# Nanobody variants against a Hymenobacteraceae STAS domain-containing protein

The target was a STAS domain-containing protein from Hymenobacteraceae.

Target sequence: MEILTQVTNAGLLVSLKGALDIHSNETVRQQLSIVFQRNTRFLLLDFSGVTEASPAGLRNLLPYVQQIQEQRKELVIFNLKDNIQELITTSGFDSLVTMVDSLETAIKYVNKRNLTKK

Starting nanobody, numbered sequentially along the chain: EVQLVESGGGVVQPGRSLRLSCAASGFTFSDSSMHWVRQAPGKGLEWIGNINHVGFTNYNPSLKSLVTISRDDSTNTLYLQMNSLRAEDTAIYYCAKFEYSFDGPDNPLESDYWGKGTLVTVSS

Folding the sequences together gives this model.
Amino acid sequence: MEILTQVTNAGLLVSLKGALDIHSNETVRQQLSIVFQRNTRFLLLDFSGVTEASPAGLRNLLPYVQQIQEQRKELVIFNLKDNIQELITTSGFDSLVTMVDSLETAIKYVNKRNLTKK
Amino acid sequence: EVQLVESGGGVVQPGRSLRLSCAASGFTFSDSSMHWVRQAPGKGLEWIGNINHVGFTNYNPSLKSLVTISRDDSTNTLYLQMNSLRAEDTAIYYCAKFEYSFDGPDNPLESDYWGKGTLVTVSS
């Protein structure tokens, strides 16, 4: 698992590359804990490079997802392969994140949220 | 308390269409991802699909061409449109809410909420 970050006008773009499974747990712990502490309202997670995901891999993200919710930030995920979308939706993980189909849609969502900010 | 109540089931002829409804209460429906699941007689549960709070849908690939999920946040209602119904679509249809919550910083809880289901019988 490799993780790349880029600061954008819409938020922090996080590109994930590789398998999200039990073997990626240490990489996830080391790299994402730092990324999720960045002072941004939106984290945009690009799954286009994610080849596989397992229930164990998703559960390893939960402590960091909780931190994001406590900080009143939003996770937006996109570019998921169909089997990974199904896993995320049927596991209940999509209750914690906003899933959209592409970066373009993610940016539109962020812009809409910024205009309706209460 | 979370309540989910399905309706619109009944006996339909093969080839016809049917729309099921799910009335939701006890939670903020507009912030929630909602699911449809079915169970044919003597079979296991089969996930149909979901719709999230922004209207993005995901479907079981084997059913994708036959179903459409929609929501009306003003009435807290989830819908399942089924087309070209076949005898194998005979099942109890449930709406569901799957979620994670947290009991402490590192103690995630999985919570599943289900309606009682509505029976659809496809019969000539």

All structures here were modeled, and every effect on binding is a prediction rather than a measurement.

## Phenylalanine 56 to tryptophan

In the starting nanobody, the first reference, CDR2 residue Phe56 lay against the target's Gln85, Met99, Val100 and Asp101. With tryptophan there, predicted affinity was lower. No reliable pose emerged, perhaps because the double ring was too large for the site.

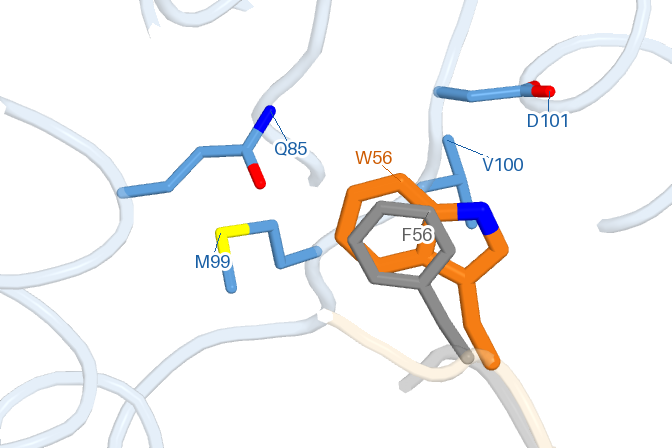
Phenylalanine 56 (gray) to tryptophan (orange), with target residues Gln85, Met99, Val100 and Asp101 in blue. Here and below, any dashes link polar atoms that lie close in one sampled model; the discussion ignores those that don't recur across predictions.

## Asparagine 58 to serine

Asn58 in CDR2 touched target Gln85 and hydrogen-bonded to its backbone. The serine variant came out ahead in the prediction and became the reference. Ser58 also touched and hydrogen-bonded to Gln85, so a shorter polar side chain may have done a similar job with less crowding.

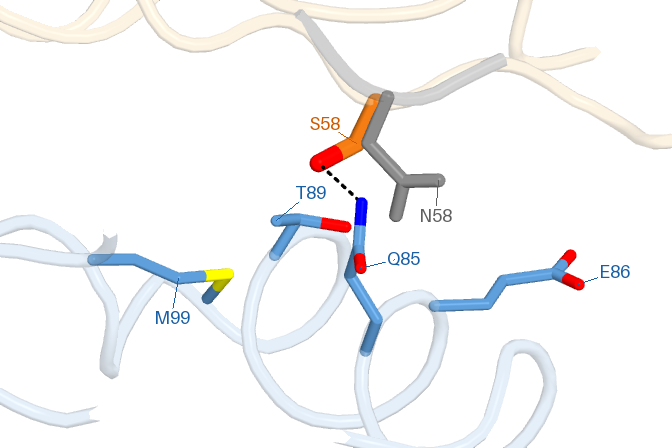
Asparagine 58 to serine, with target Gln85, Glu86, Thr89 and Met99.

## Phenylalanine 56 to isoleucine

Isoleucine replaced the ring that covered target Gln85 and Met99 through Asp101. This was a far poorer predicted binder, with no dependable pose. A side chain branched near the backbone probably could not reproduce the ring's flat packing face.

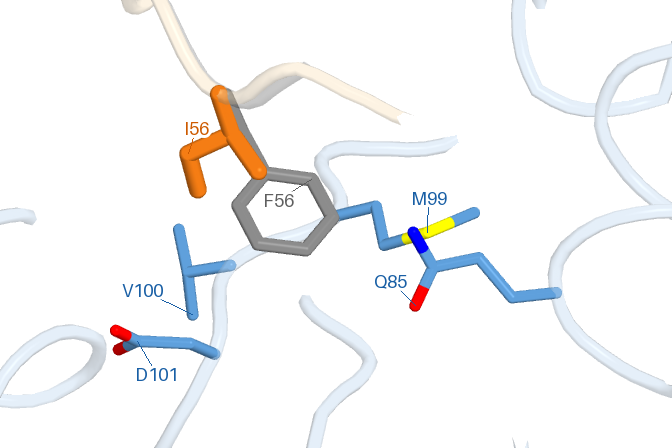
Phenylalanine 56 to isoleucine, overlaid on the reference pose, with target Gln85 and Met99 through Asp101.

## Phenylalanine 56 to methionine

The same ring, lying on the same target patch, was exchanged for flexible methionine. The mutation was expected to hurt binding. Met56 still reached target Met99, Val100 and Asp101 but lost Gln85, suggesting that the ring better bridged the target's helix and strand.

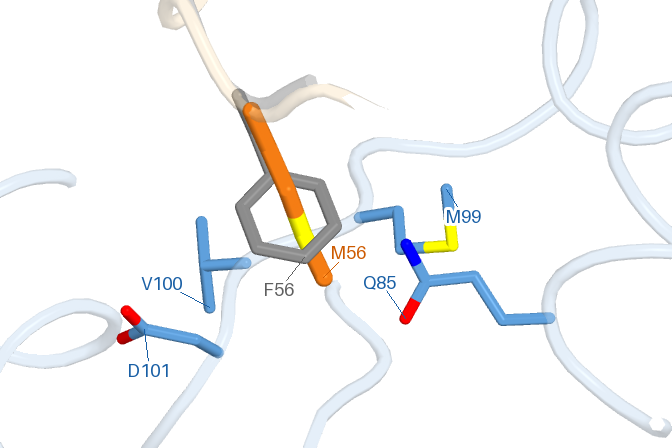
Phenylalanine 56 to methionine, beside target Gln85 and Met99 through Asp101.

## Asparagine 52 to aspartate

Asn52 in CDR2 hydrogen-bonded to the backbone of target Met99. Predicted affinity was much lower with aspartate, and the variant could not be placed with confidence. Aspartate lacks the amide's hydrogen-bond donor and likely brought an unfavorable charge against the target strand.

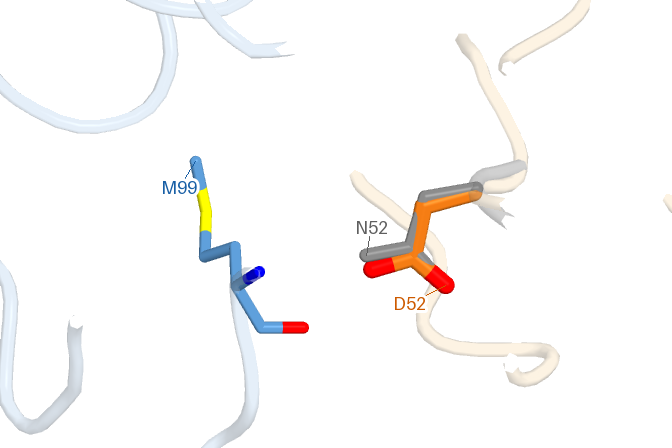
Asparagine 52 to aspartate, overlaid on the reference pose, with target Met99.

## Phenylalanine 102 to tyrosine

Phe102 in CDR3 rested against target Leu62, Gln66 and Leu96. Tyrosine came out behind in the prediction. Its pose was uncertain, but the added hydroxyl may have been poorly accommodated near the two leucines.

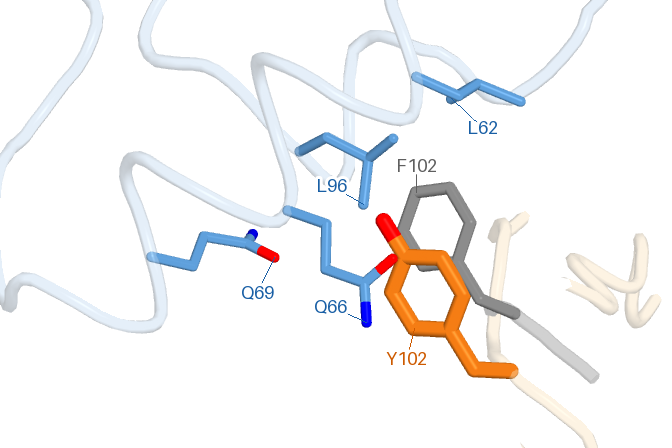
Phenylalanine 102 to tyrosine, with target Leu62, Gln66, Gln69 and Leu96.

## Histidine 53 to proline

His53 in CDR2 both touched and hydrogen-bonded to target Thr98. Proline made a poorer predicted binder, without a trustworthy pose. Its side chain cannot hydrogen-bond, and its constrained backbone may also have distorted the loop.

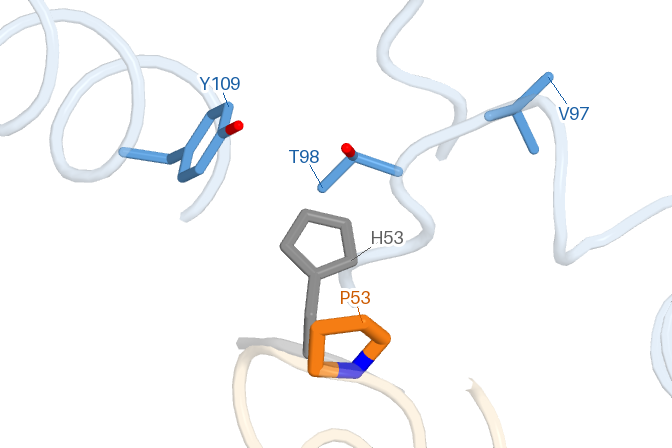
Histidine 53 to proline, with target Val97, Thr98 and Tyr109.

## Phenylalanine 56 to leucine

Leucine took the place of the ring spanning target Gln85 and Met99 through Asp101. The variant fell far behind in the prediction and had no convincing pose. Hydrophobicity alone was apparently insufficient here, with phenylalanine's size and flatness both seeming to matter.

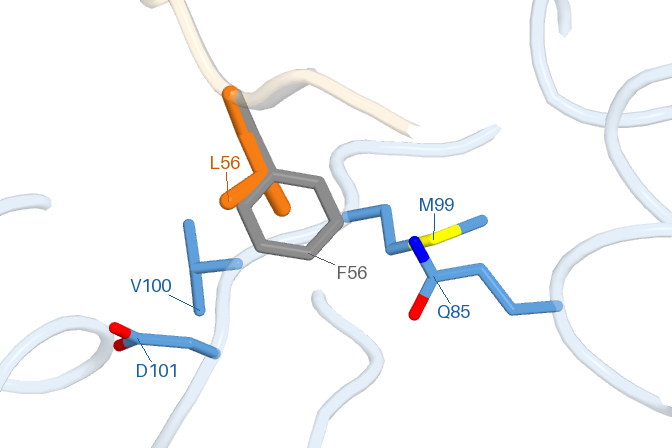
Phenylalanine 56 to leucine, overlaid on the reference pose, with target Gln85 and Met99 through Asp101.

## Phenylalanine 98 to isoleucine

In the reference, CDR3 residue Phe98 only grazed target Thr90, Gly92 and Ser95. Predicted affinity was higher with isoleucine, which joined Ser58 in the new reference. Ile98 merely brushed Gly92 and Ser95, so the contacts did not explain the gain.

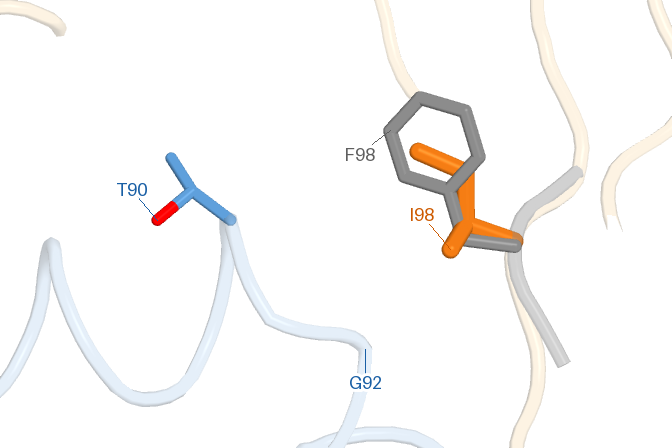
Phenylalanine 98 to isoleucine, near target Thr90 and Gly92.

## Asparagine 52 to leucine

Leucine replaced the amide that bonded to the target's Met99 backbone. This was expected to hurt binding severely, and no reliable pose was found. Leucine is roughly similar in size but nonpolar, which again pointed to a need for the amide's hydrogen bond.

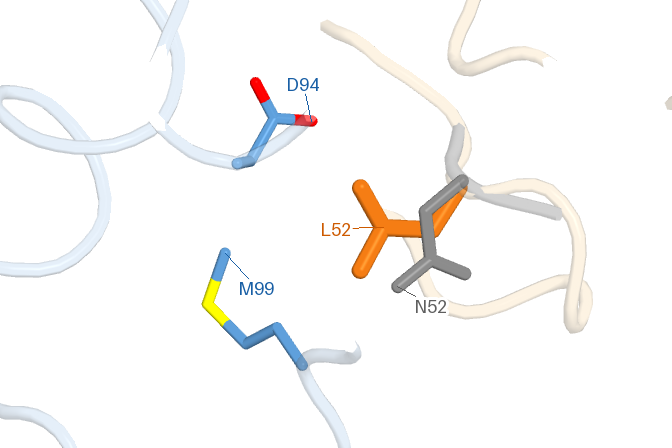
Asparagine 52 to leucine, overlaid on the reference pose, with target Asp94 and Met99.

## Aspartate 112 to glycine

Asp112 in CDR3 had no persistent contact with the target. The glycine variant was a better predicted binder and became the reference. Gly112 made no lasting contact either, but the loop's other interactions shifted. Nanobody Tyr100 gained packing against target Leu62 and lost its backbone hydrogen bond to target Ser95, while nanobody Pro108 left Leu62. Added flexibility or the removed charge may have let CDR3 settle differently.

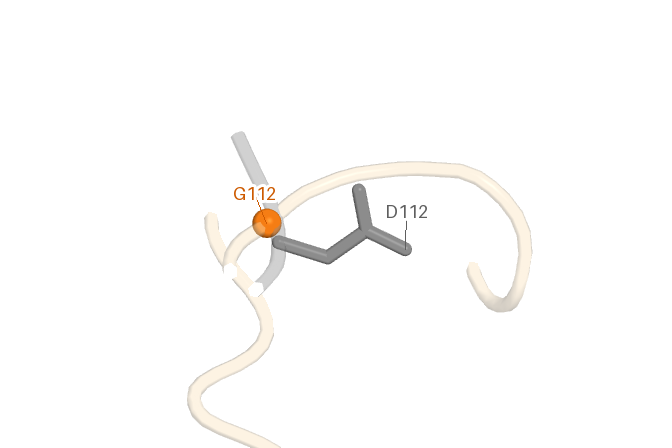
Aspartate 112 to glycine, with no target residue near enough to draw.

## Leucine 109 to glutamine

Leu109 in CDR3 made only glancing contact with target Thr90. Glutamine left predicted affinity essentially unchanged and was not kept. Gln109 had no consistent target partner, suggesting that this position contributed little.

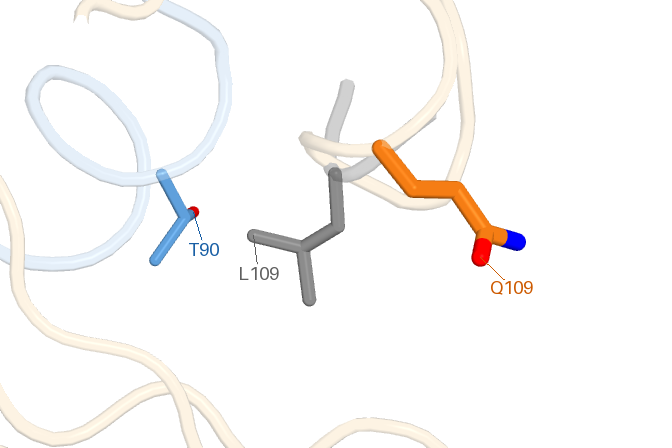
Leucine 109 to glutamine, near target Thr90.

## Phenylalanine 102 to proline

By this point, Phe102 packed only against target Leu62. Proline was expected to help binding and was carried into the reference. Pro102 retained Leu62 and also reached target Arg59. Unlike tyrosine, its compact nonpolar ring may have fitted closely against this helix while steadying CDR3.

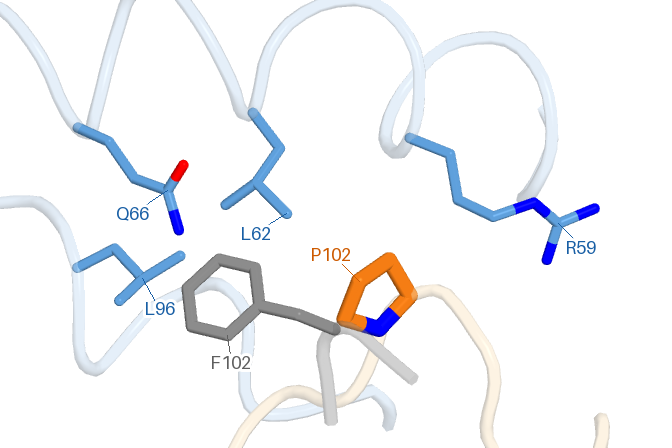
Phenylalanine 102 to proline, with target Arg59, Leu62, Gln66 and Leu96.

## Asparagine 52 to aspartate, in the updated reference

Asn52 still bonded to the backbone of target Met99 when aspartate was introduced alongside the altered CDR3. The variant came out far behind in the prediction, again without a credible pose. The CDR3 mutations had apparently not relieved the dependence on this amide.

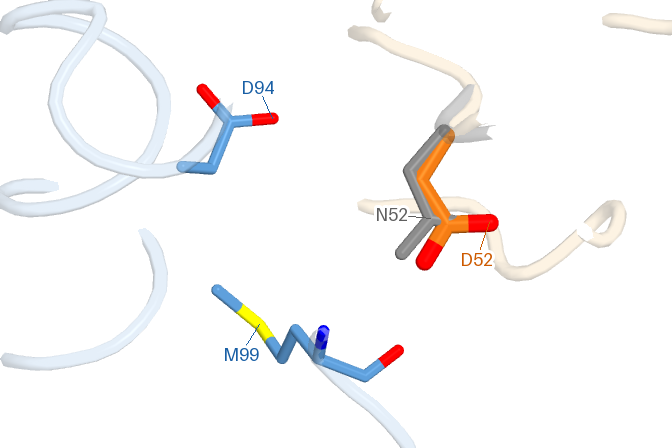
Asparagine 52 to aspartate, overlaid on the reference pose, with target Asp94 and Met99.

## Isoleucine 98 to tyrosine

Nanobody Ile98 lightly touched target Thr90, Gly92 and Ser95. Tyrosine came out about level in the prediction, so isoleucine stayed. Tyr98 packed more firmly against Thr90 and Gly92 without evident benefit, and the contacts left unclear why both residues fared better than phenylalanine had.

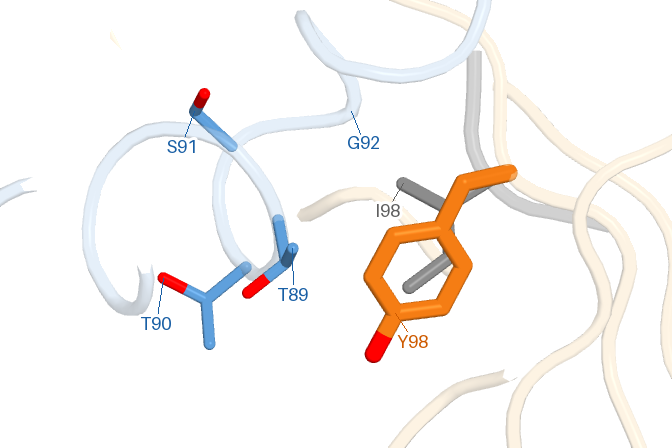
Isoleucine 98 to tyrosine, with target Thr89 through Gly92.

## Serine 33 to glutamine

Ser33 in CDR1 formed a hydrogen bond with target Asp94. Glutamine lowered predicted affinity. Gln33 lay against target Asp94 and Ser95 without that bond, probably because its longer side chain put the donor out of position.

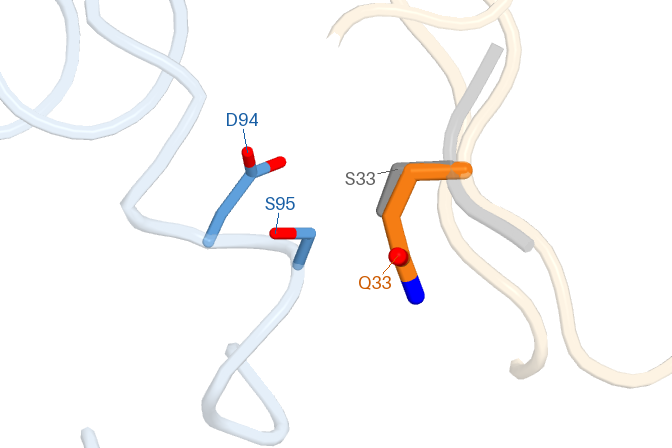
Serine 33 to glutamine, with target Asp94 and Ser95.

## Valine 54 to methionine

Val54 in CDR2 nestled against target Thr98 and Tyr109. Methionine gave a much poorer predicted binder. Met54 kept Tyr109 but lost Thr98, suggesting that short, branched valine fitted a space that the longer chain could not.

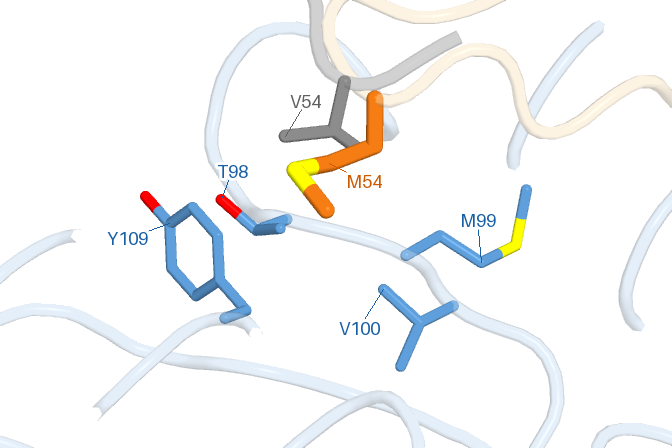
Valine 54 to methionine, with target Thr98, Met99, Val100 and Tyr109.

## The best design and what the predictions favored

The best design combined asparagine 58 to serine, phenylalanine 98 to isoleucine, phenylalanine 102 to proline and aspartate 112 to glycine. Its predicted affinity was far higher than the starting nanobody's, and its interface was modeled with moderate confidence.

Final sequence: EVQLVESGGGVVQPGRSLRLSCAASGFTFSDSSMHWVRQAPGKGLEWIGNINHVGFTSYNPSLKSLVTISRDDSTNTLYLQMNSLRAEDTAIYYCAKIEYSPDGPDNPLESGYWGKGTLVTVSS

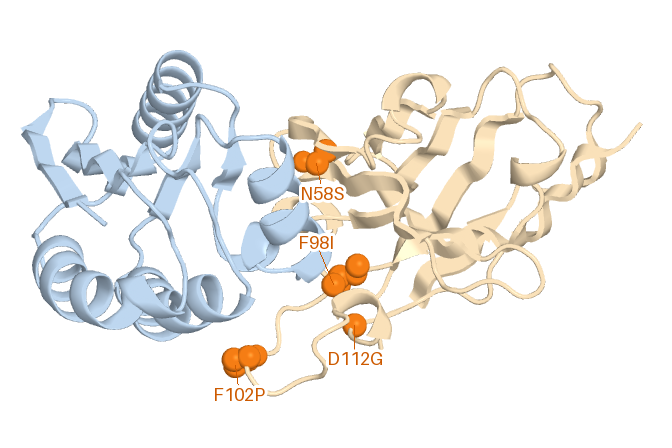
The final complex, with the target in pale blue, the nanobody in pale orange and the mutated side chains as orange spheres.

The predictions favored a CDR2 closely matched to the target strand from Thr98 to Val100. That meant a neutral amide at nanobody position 52 for the Met99 backbone, histidine at 53 and compact valine at 54 against Thr98, and phenylalanine at 56 bridging to Gln85. Small hydrogen-bonding serines were preferred at 33 and 58, facing target Asp94 and Gln85. Nanobody Trp47, Asn50 and Tyr100 also carried the modeled interface, around target Thr89, Asp94 and Phe93, but were never varied.

In CDR3, the predictions favored proline at 102 against target Arg59 and Leu62, isoleucine or tyrosine at 98, and glycine at 112, despite its lack of steady contact. They disfavored aspartate or leucine at 52, proline at 53, longer side chains at 33 and 54, tyrosine at 102, and either a larger ring or an aliphatic chain at 56.